Q: What chemical problem does this site pose for a binder?

A: The target is the regulatory protein GemA from Candidatus Hydrogenedentes, possibly just one domain of it. The site is a mostly helical surface where small alanines lie among arginines and a histidine. A binder has to cover shallow nonpolar ground while accommodating polar and charged neighbours. All structures and outcomes here are model predictions, and experiments might show something different.

Q: The target sequence is: MSAQARPARSRLIAAVHAAAARAGLDGDTRRALQRNVTGKDSCADMTVTELLAVLDRINGKTARPARGFSRRPAPNHDRAALVRKVYALLGDRPVKYAEGILRHMFGDDAPDVLEWAKPDQLWRLVCALEYDKKRRAARAEK

The starting design, a 79-residue minibinder, is: QSPYEQLVEHIKDAKEDLNEEEMVYYFAMGLRDDRLRRYVVRYLREARDRRLLFQLLEFFAEEGDVEMYRVVLRVLRSV

Modelled complex:
């Protein structure tokens, strides 16, 4: 634990929550995103570098679509729940894995960013990830 | 779910992670955001949390943010 970085880190934790509010990411979606980016469940355990990476993901800097998409409101309840489920099913795999599945499934109609996927696209993605989880579990039991 | 109801859920979520001082900074950022400000003001009025409002006054005074200081003062006078 770094005592010298604590004030800046504390403000970054608050900034993550503020950014999530601005982006309309519900708490479950924010936590899933945090786990996907850092592997950590609690902001309290993250370094400044990890918090900045979470902020970059929330703000879309690494996977941001065209300029017009960066101002979309939060997903509606159905979409938000499906996005949360995708992050939960991904585990420690990067979000680009899920986005790659969408591109395979939908081609040019696939979104560049997971959070912009249509509800039916997200449903299909959840189904694919559930099936993959089943196959992985069967393999691990051998 | 309305934008206001969404903000209330974000505040509940933030309280799980943030201590009292960090929550002041969280609310300050919300007040400075043009889109969120009116919902944060509504929340602060409805919560009637005078301790938090005084902490926000101190925060903005310390930073020299006269505009936000006056916003918080108006809320405090209404609660």
């Amino acid at each position: 634990m770094s005592a010298q970085a604590r004030p800046a880190r504390s403000r970054l934790i608050a900034a993550v929550h503020a950014a999530a509010a601005r982006a309309g990411l519900d708490g479950d979606t924010r936590r899933a995103l945090q786990r996907n980016v850092t592997g950590k469940d609690s902001c309290a355990d993250m370094t400044v570098t990890e918090l900045l990476a979470v902020l970059d993901r929330i703000n879309g800097k690494t996977a941001r679509p065209a300029r017009g998409f960066s101002r979309r409101p939060a997903p509606n309840h159905d979409r938000a729940a499906l996005v949360r489920k995708v992050y939960a099913l991904l585990g420690d795999r990067p979000v680009k894995y899920a986005e790659g599945i969408l591109r395979h499934m939908f081609g040019d109609d696939a979104p560049d960013v997971l959070e912009w996927a249509k509800p039916d696209q997200l449903w299909r993605l959840v189904c694919a990830l559930e099936y993959d989880k089943k196959r992985r579990a069967a393999r691990a039991e051998k | 779910q309305s934008p206001y109801e969404q903000l209330v859920e974000h505040i509940k979520d933030a309280k799980e992670d943030l201590n009292e001082e960090e929550m002041v900074y969280y609310f300050a950022m919300g007040l400075r955001d043009d889109r969120l400000r009116r919902y944060v003001v509504r929340y602060l009025r409805e919560a009637r949390d005078r301790r938090l409002l005084f902490q926000l006054l101190e925060f903005f005074a310390e930073e020299g943010d006269v505009e936000m200081y006056r916003v918080v003062l108006r809320v405090l006078r209404s609660v």

How do they meet?

A: The binder's first helix faces target H17, R30 and R31. Its second lies across target S10, R11, A14, A15 and A18, and the following loop reaches target R22.

Q: The first candidate is D17E+E22Q+V72L. Binder D17 hydrogen-bonds to target H17 and forms a salt bridge with R30, binder E22 rests against target S10, and V72 has no lasting contact. What happens?

A: It comes out far ahead in the prediction and becomes the running best. The pose shifts, and E17 keeps the old partners while adding hydrogen bonds to target S42 and the backbone of C43 and A44. Q22 hydrogen-bonds to target S10, including its backbone, and L72 stays off the interface. Glutamate's longer reach and glutamine's ability to donate hydrogen bonds plausibly help, but no change is tested alone.

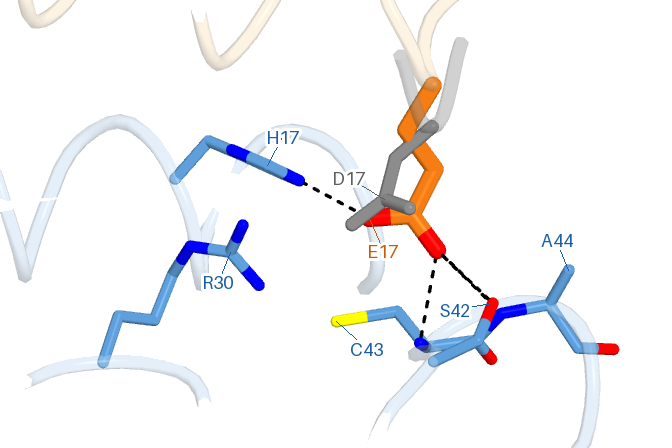
D17E is shown with target H17, R30, S42, C43 and A44, with the old side chain gray, the new one orange and target residues blue. These views use one predicted model apiece and draw its polar contacts as dashes; a bond that most other predictions lack is treated as absent in the text.

Q: What about L36F? This leucine, in the binder's third helix, lies against target A21 and R22.

A: It is predicted to impair binding. Phenylalanine touches the same residues, but the binder moves and E17 loses hold of target S42 and C43. The bulkier ring may displace a distant polar network.

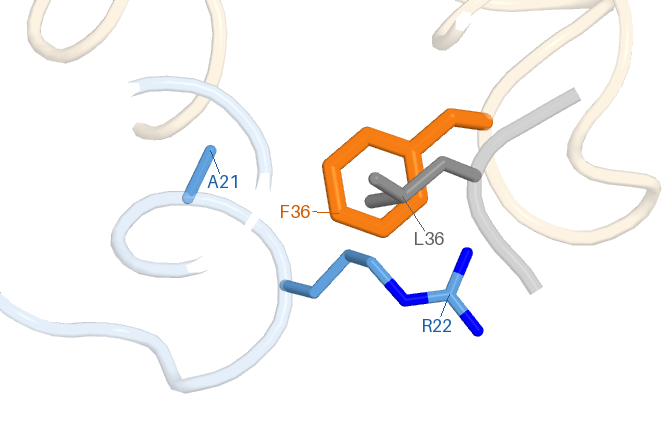
L36F is shown beside target A21 and R22.

Q: Next is Q22W+M29I+F59Q. Binder Q22 bonds to target S10, M29 covers target A14, A15 and A18, and F59 grazes target R11.

A: This falls far behind the running best in the prediction, with no reliable placement on the target. Losing the amide or swapping flexible methionine for branched isoleucine could matter, but the effects cannot be separated.

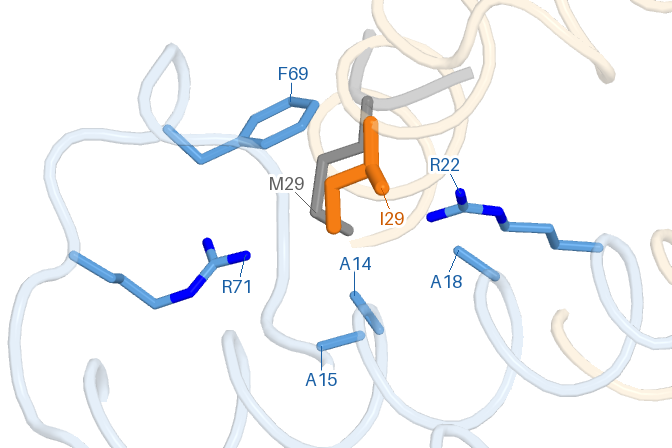
M29I is shown near target A14, A15 and A18.

Q: How does D13N+E17S+Y25T fare? Binder D13 pairs with target R30 and R31, E17 links target H17, R30 and the S42 loop, and Y25 leans on target R11.

A: It is predicted to impair binding severely, and its position is too uncertain to read contacts. Removing both negative charges that face the arginines is a likely cause, though the aromatic ring goes too.

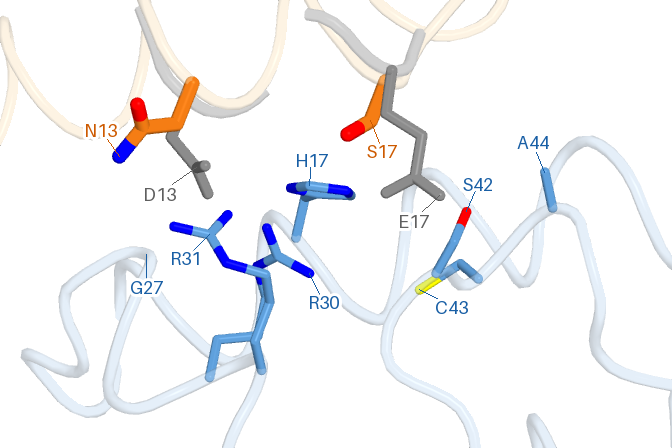
E17S and D13N are shown with target H17, R30, R31 and S42.

Q: And Q1R+E17R+Q22T? Binder Q1 has no regular partner, while E17 holds its polar network and Q22 bonds to target S10.

A: The prediction puts it far behind, without a trustworthy pose. Arginine at binder position 17 would face target R30 with a like charge, which could be costly, although the other changes may contribute.

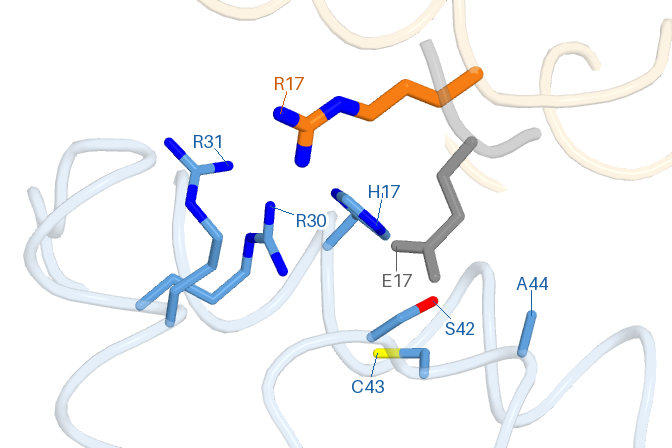
E17R is shown near target H17, R30, R31 and S42.

Q: Q22N shortens the binder amide that bonds to target S10 and its backbone. What follows?

A: A large predicted impairment of binding. N22 still bonds to target S10 and now touches R11, but the backbone bond is gone. The pose shifts, separating binder H10 from target G24, E17 from the target A44 backbone, and L18 from target H17. Reach seems to matter as well as the amide itself.

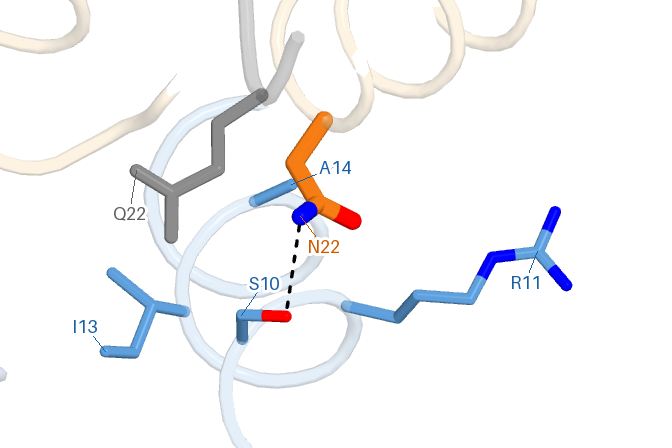
Q22N is shown with target S10, R11, I13 and A14.

Q: Binder R35, in the loop, hydrogen-bonds to the backbone of target R22. What does R35K do?

A: It comes out far behind in the prediction. Lysine keeps the charge but finds no stable contact. Arginine's longer side chain and broad hydrogen-bonding tip may suit this spot better.

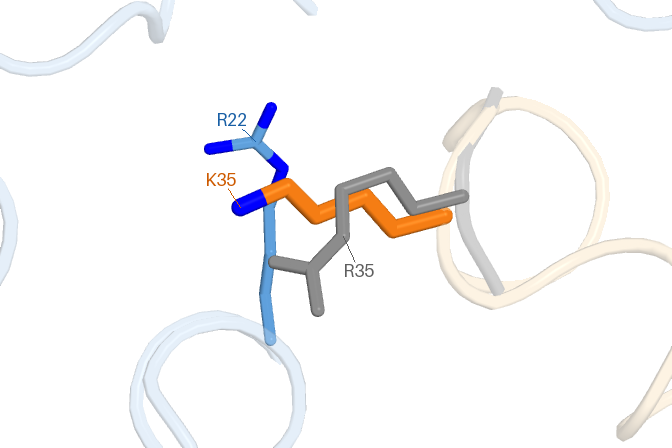
R35K is shown beside target R22.

Q: Consider H10F+Q22N+M29Q. Binder H10 touches target A21, G24 and L25 and bonds to the L25 backbone. Q22 still meets target S10, and M29 the alanines.

A: Binding is predicted to be greatly impaired, and no dependable arrangement emerges. Q22N is already costly alone, so this says little about the other changes.

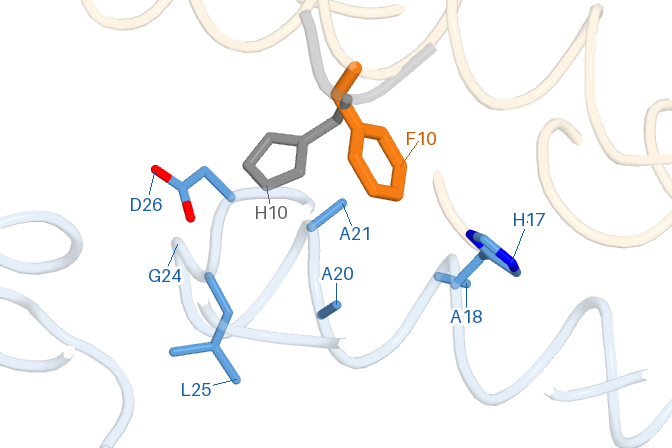
H10F is shown near target A21, G24 and L25.

Q: What if that same binder histidine, beside target A21, G24 and L25, changes by H10S?

A: This is predicted to improve binding, and it joins the running best. The serine only brushes target A21 and L25, the pose shifts, and binder R35 loses its bond to target R22. The contacts do not explain the gain, though a smaller residue may let the helices settle better. It also suggests that the lost bond is not the whole explanation for R35K.

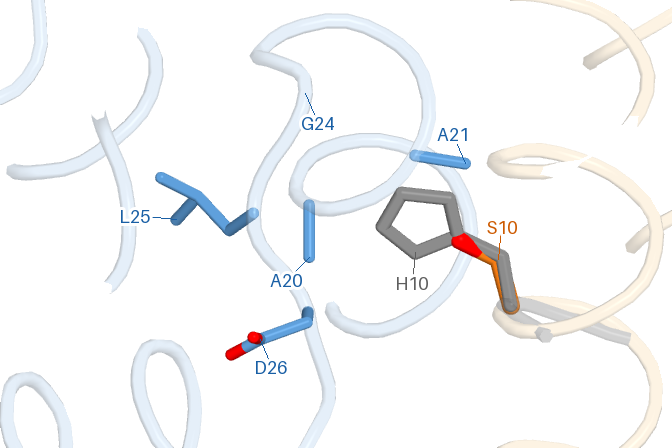
H10S is shown with target A21, G24 and L25.

Q: Binder A14, in the first helix, sits against target H17. How does A14E do?

A: It lands far behind in the prediction, with no convincing pose. A larger, charged side chain probably fits poorly where a methyl group meets the histidine ring.

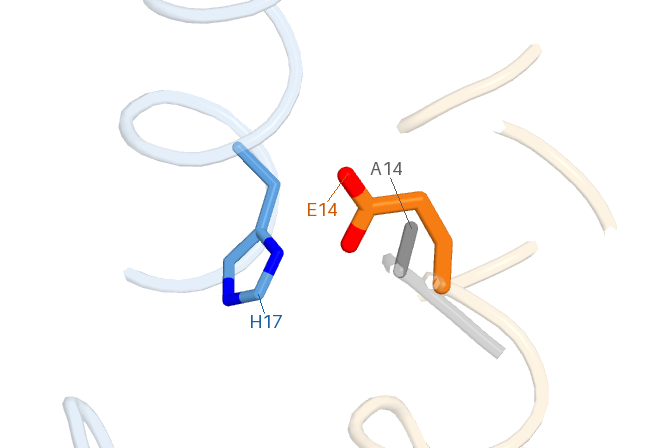
A14E is shown beside target H17.

Q: Now Y26W+M29F+L36I. Binder Y26 touches target H17 and A18, M29 touches A15 and A18, and L36 touches A21 and R22.

A: The set is predicted to impair binding substantially. W26 keeps its partners, F29 moves to target R11, A14 and A15, and I36 only skims R22. The shifted pose gains contacts, including a salt bridge from binder E63 to target R11, but E17 slips from target C43 and A44, and L18 from target I13. Larger rings may prevent close seating, though no single change can be blamed.

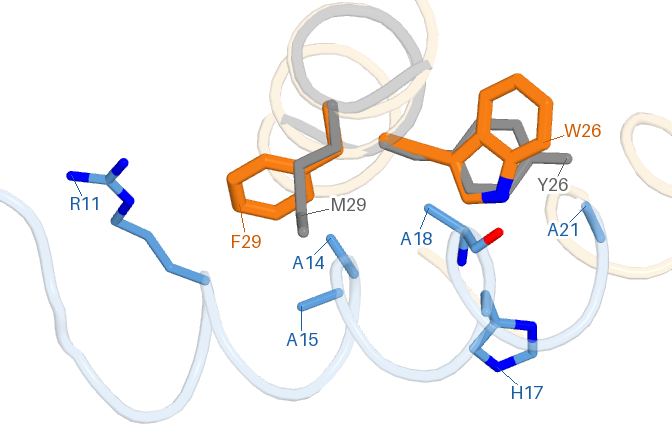
M29F and Y26W are shown with target R11, A14, A15, H17 and A18.

Q: What of Q1M+Q22M+L36P? Binder Q1 is free of the target, Q22 bonds to target S10, and L36 lies by target A21 and R22.

A: In the prediction it trails far behind. The pose moves, with M1 still free, M22 touching target S10 and I13 without hydrogen bonds, and P36 meeting target F69. Losing those bonds could hurt, as could proline in a helix.

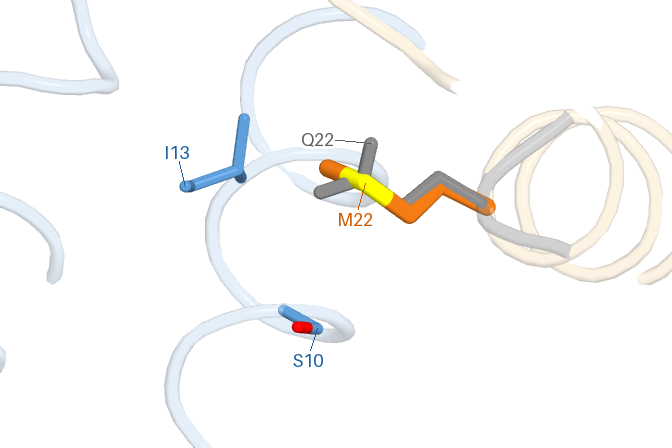
Q22M is shown with target S10 and I13.

Q: Y26F removes the hydroxyl from the binder ring lying against target H17 and A18. What is the result?

A: It is predicted to impair binding sharply. F26 keeps both partners and adds target A21, but the pose shifts, binder R35 approaches the like charge of target R22, and E17 loses its bond to the target A44 backbone. The hydroxyl may help set the pose, but it shows no hydrogen bond to the target, so the reason is uncertain.

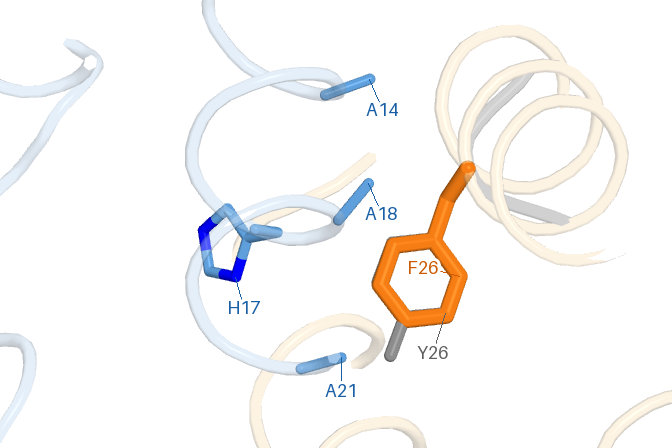
Y26F is shown with target A14, H17, A18 and A21.

Q: And A14P, at the binder alanine next to target H17?

A: It comes out far behind in the prediction and cannot be placed with confidence. Proline lacks the backbone hydrogen that a helix uses, so it may distort the segment carrying binder D13 and E17.

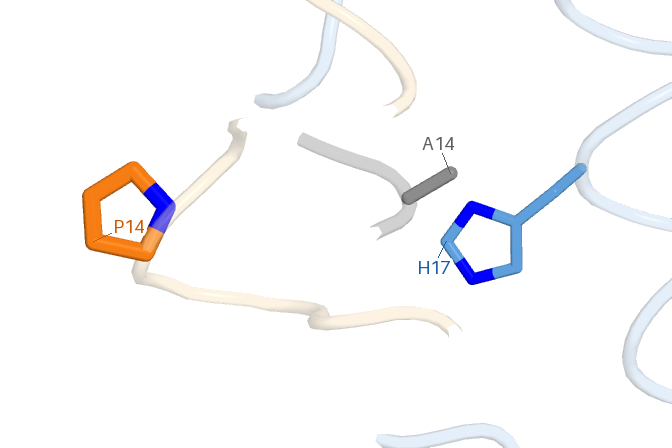
A14P is shown beside target H17.

Q: Binder G30, in the second helix, has no consistent target contact. What does G30L do?

A: It comes out ahead in the prediction and is carried into the running best. Leucine nestles against target A18 and A21, while binder L36 gives up A21. It probably fills a nonpolar gap, and it also favors a helix more than glycine does.

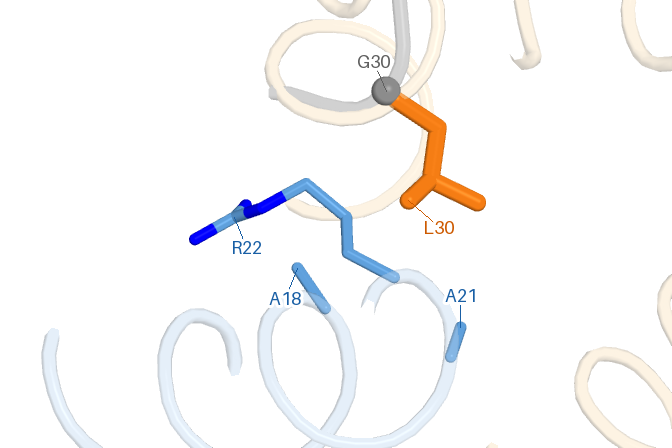
G30L is shown with target A18, A21 and R22.

Q: What about L30E, replacing that binder leucine against target A18 and A21?

A: Predicted binding is heavily impaired. Glutamate makes only a glancing contact with target A21 and no salt bridge with nearby R22. Alanines offer a charge no partner, so this position seems to need nonpolar bulk.

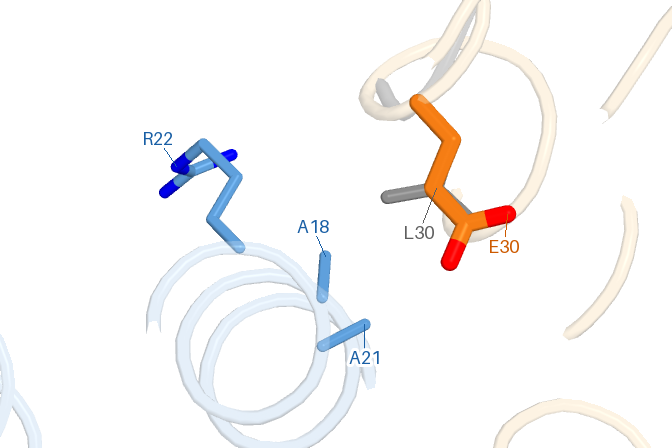
L30E is shown with target A18, A21 and R22.

Q: Which design is best overall?

A: The one carrying H10S+D17E+E22Q+G30L+V72L, which comes out far ahead of the start in the prediction and has a confidently modelled interface. Its sequence is: QSPYEQLVESIKDAKEELNEEQMVYYFAMLLRDDRLRRYVVRYLREARDRRLLFQLLEFFAEEGDVEMYRVLLRVLRSV

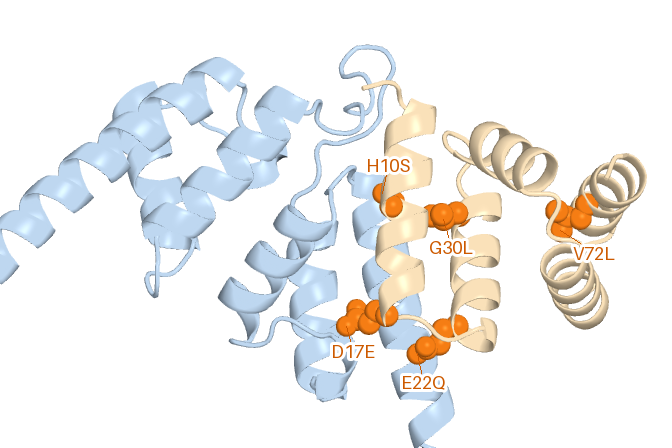
The whole final complex is shown with the target pale blue, the binder pale orange and the side chains that differ from the start as orange spheres.

Q: What does this target want from a binder?

A: The predictions favor a nonpolar centre with precisely placed polar edges. Binder L18, Y26, M29 and L30 cover the target helix from I13 to A21, and a small alanine at binder position 14 leaves room for target H17. Leucine suits position 30 better than glycine or glutamate, and position 26 prefers tyrosine to phenylalanine.

At the edges, they favor acidic binder D13 and E17 facing the target's R30 and R31 region, with E17 also reaching H17 and the S42 loop, although these are only tested alongside other changes. Binder position 22 does best with glutamine, long enough to bond to the backbone of target S10. Binder Y25 meets target R11, while D33 and L36 hold target R22. Serine is preferred to histidine at binder position 10, and arginine to lysine at 35, for less clear reasons.

They disfavor charge at binder positions 14 and 30, proline at 14, a shorter amide at 22 and phenylalanine at 36. Even a conservative change can shift the pose and cost contacts far from where it is made.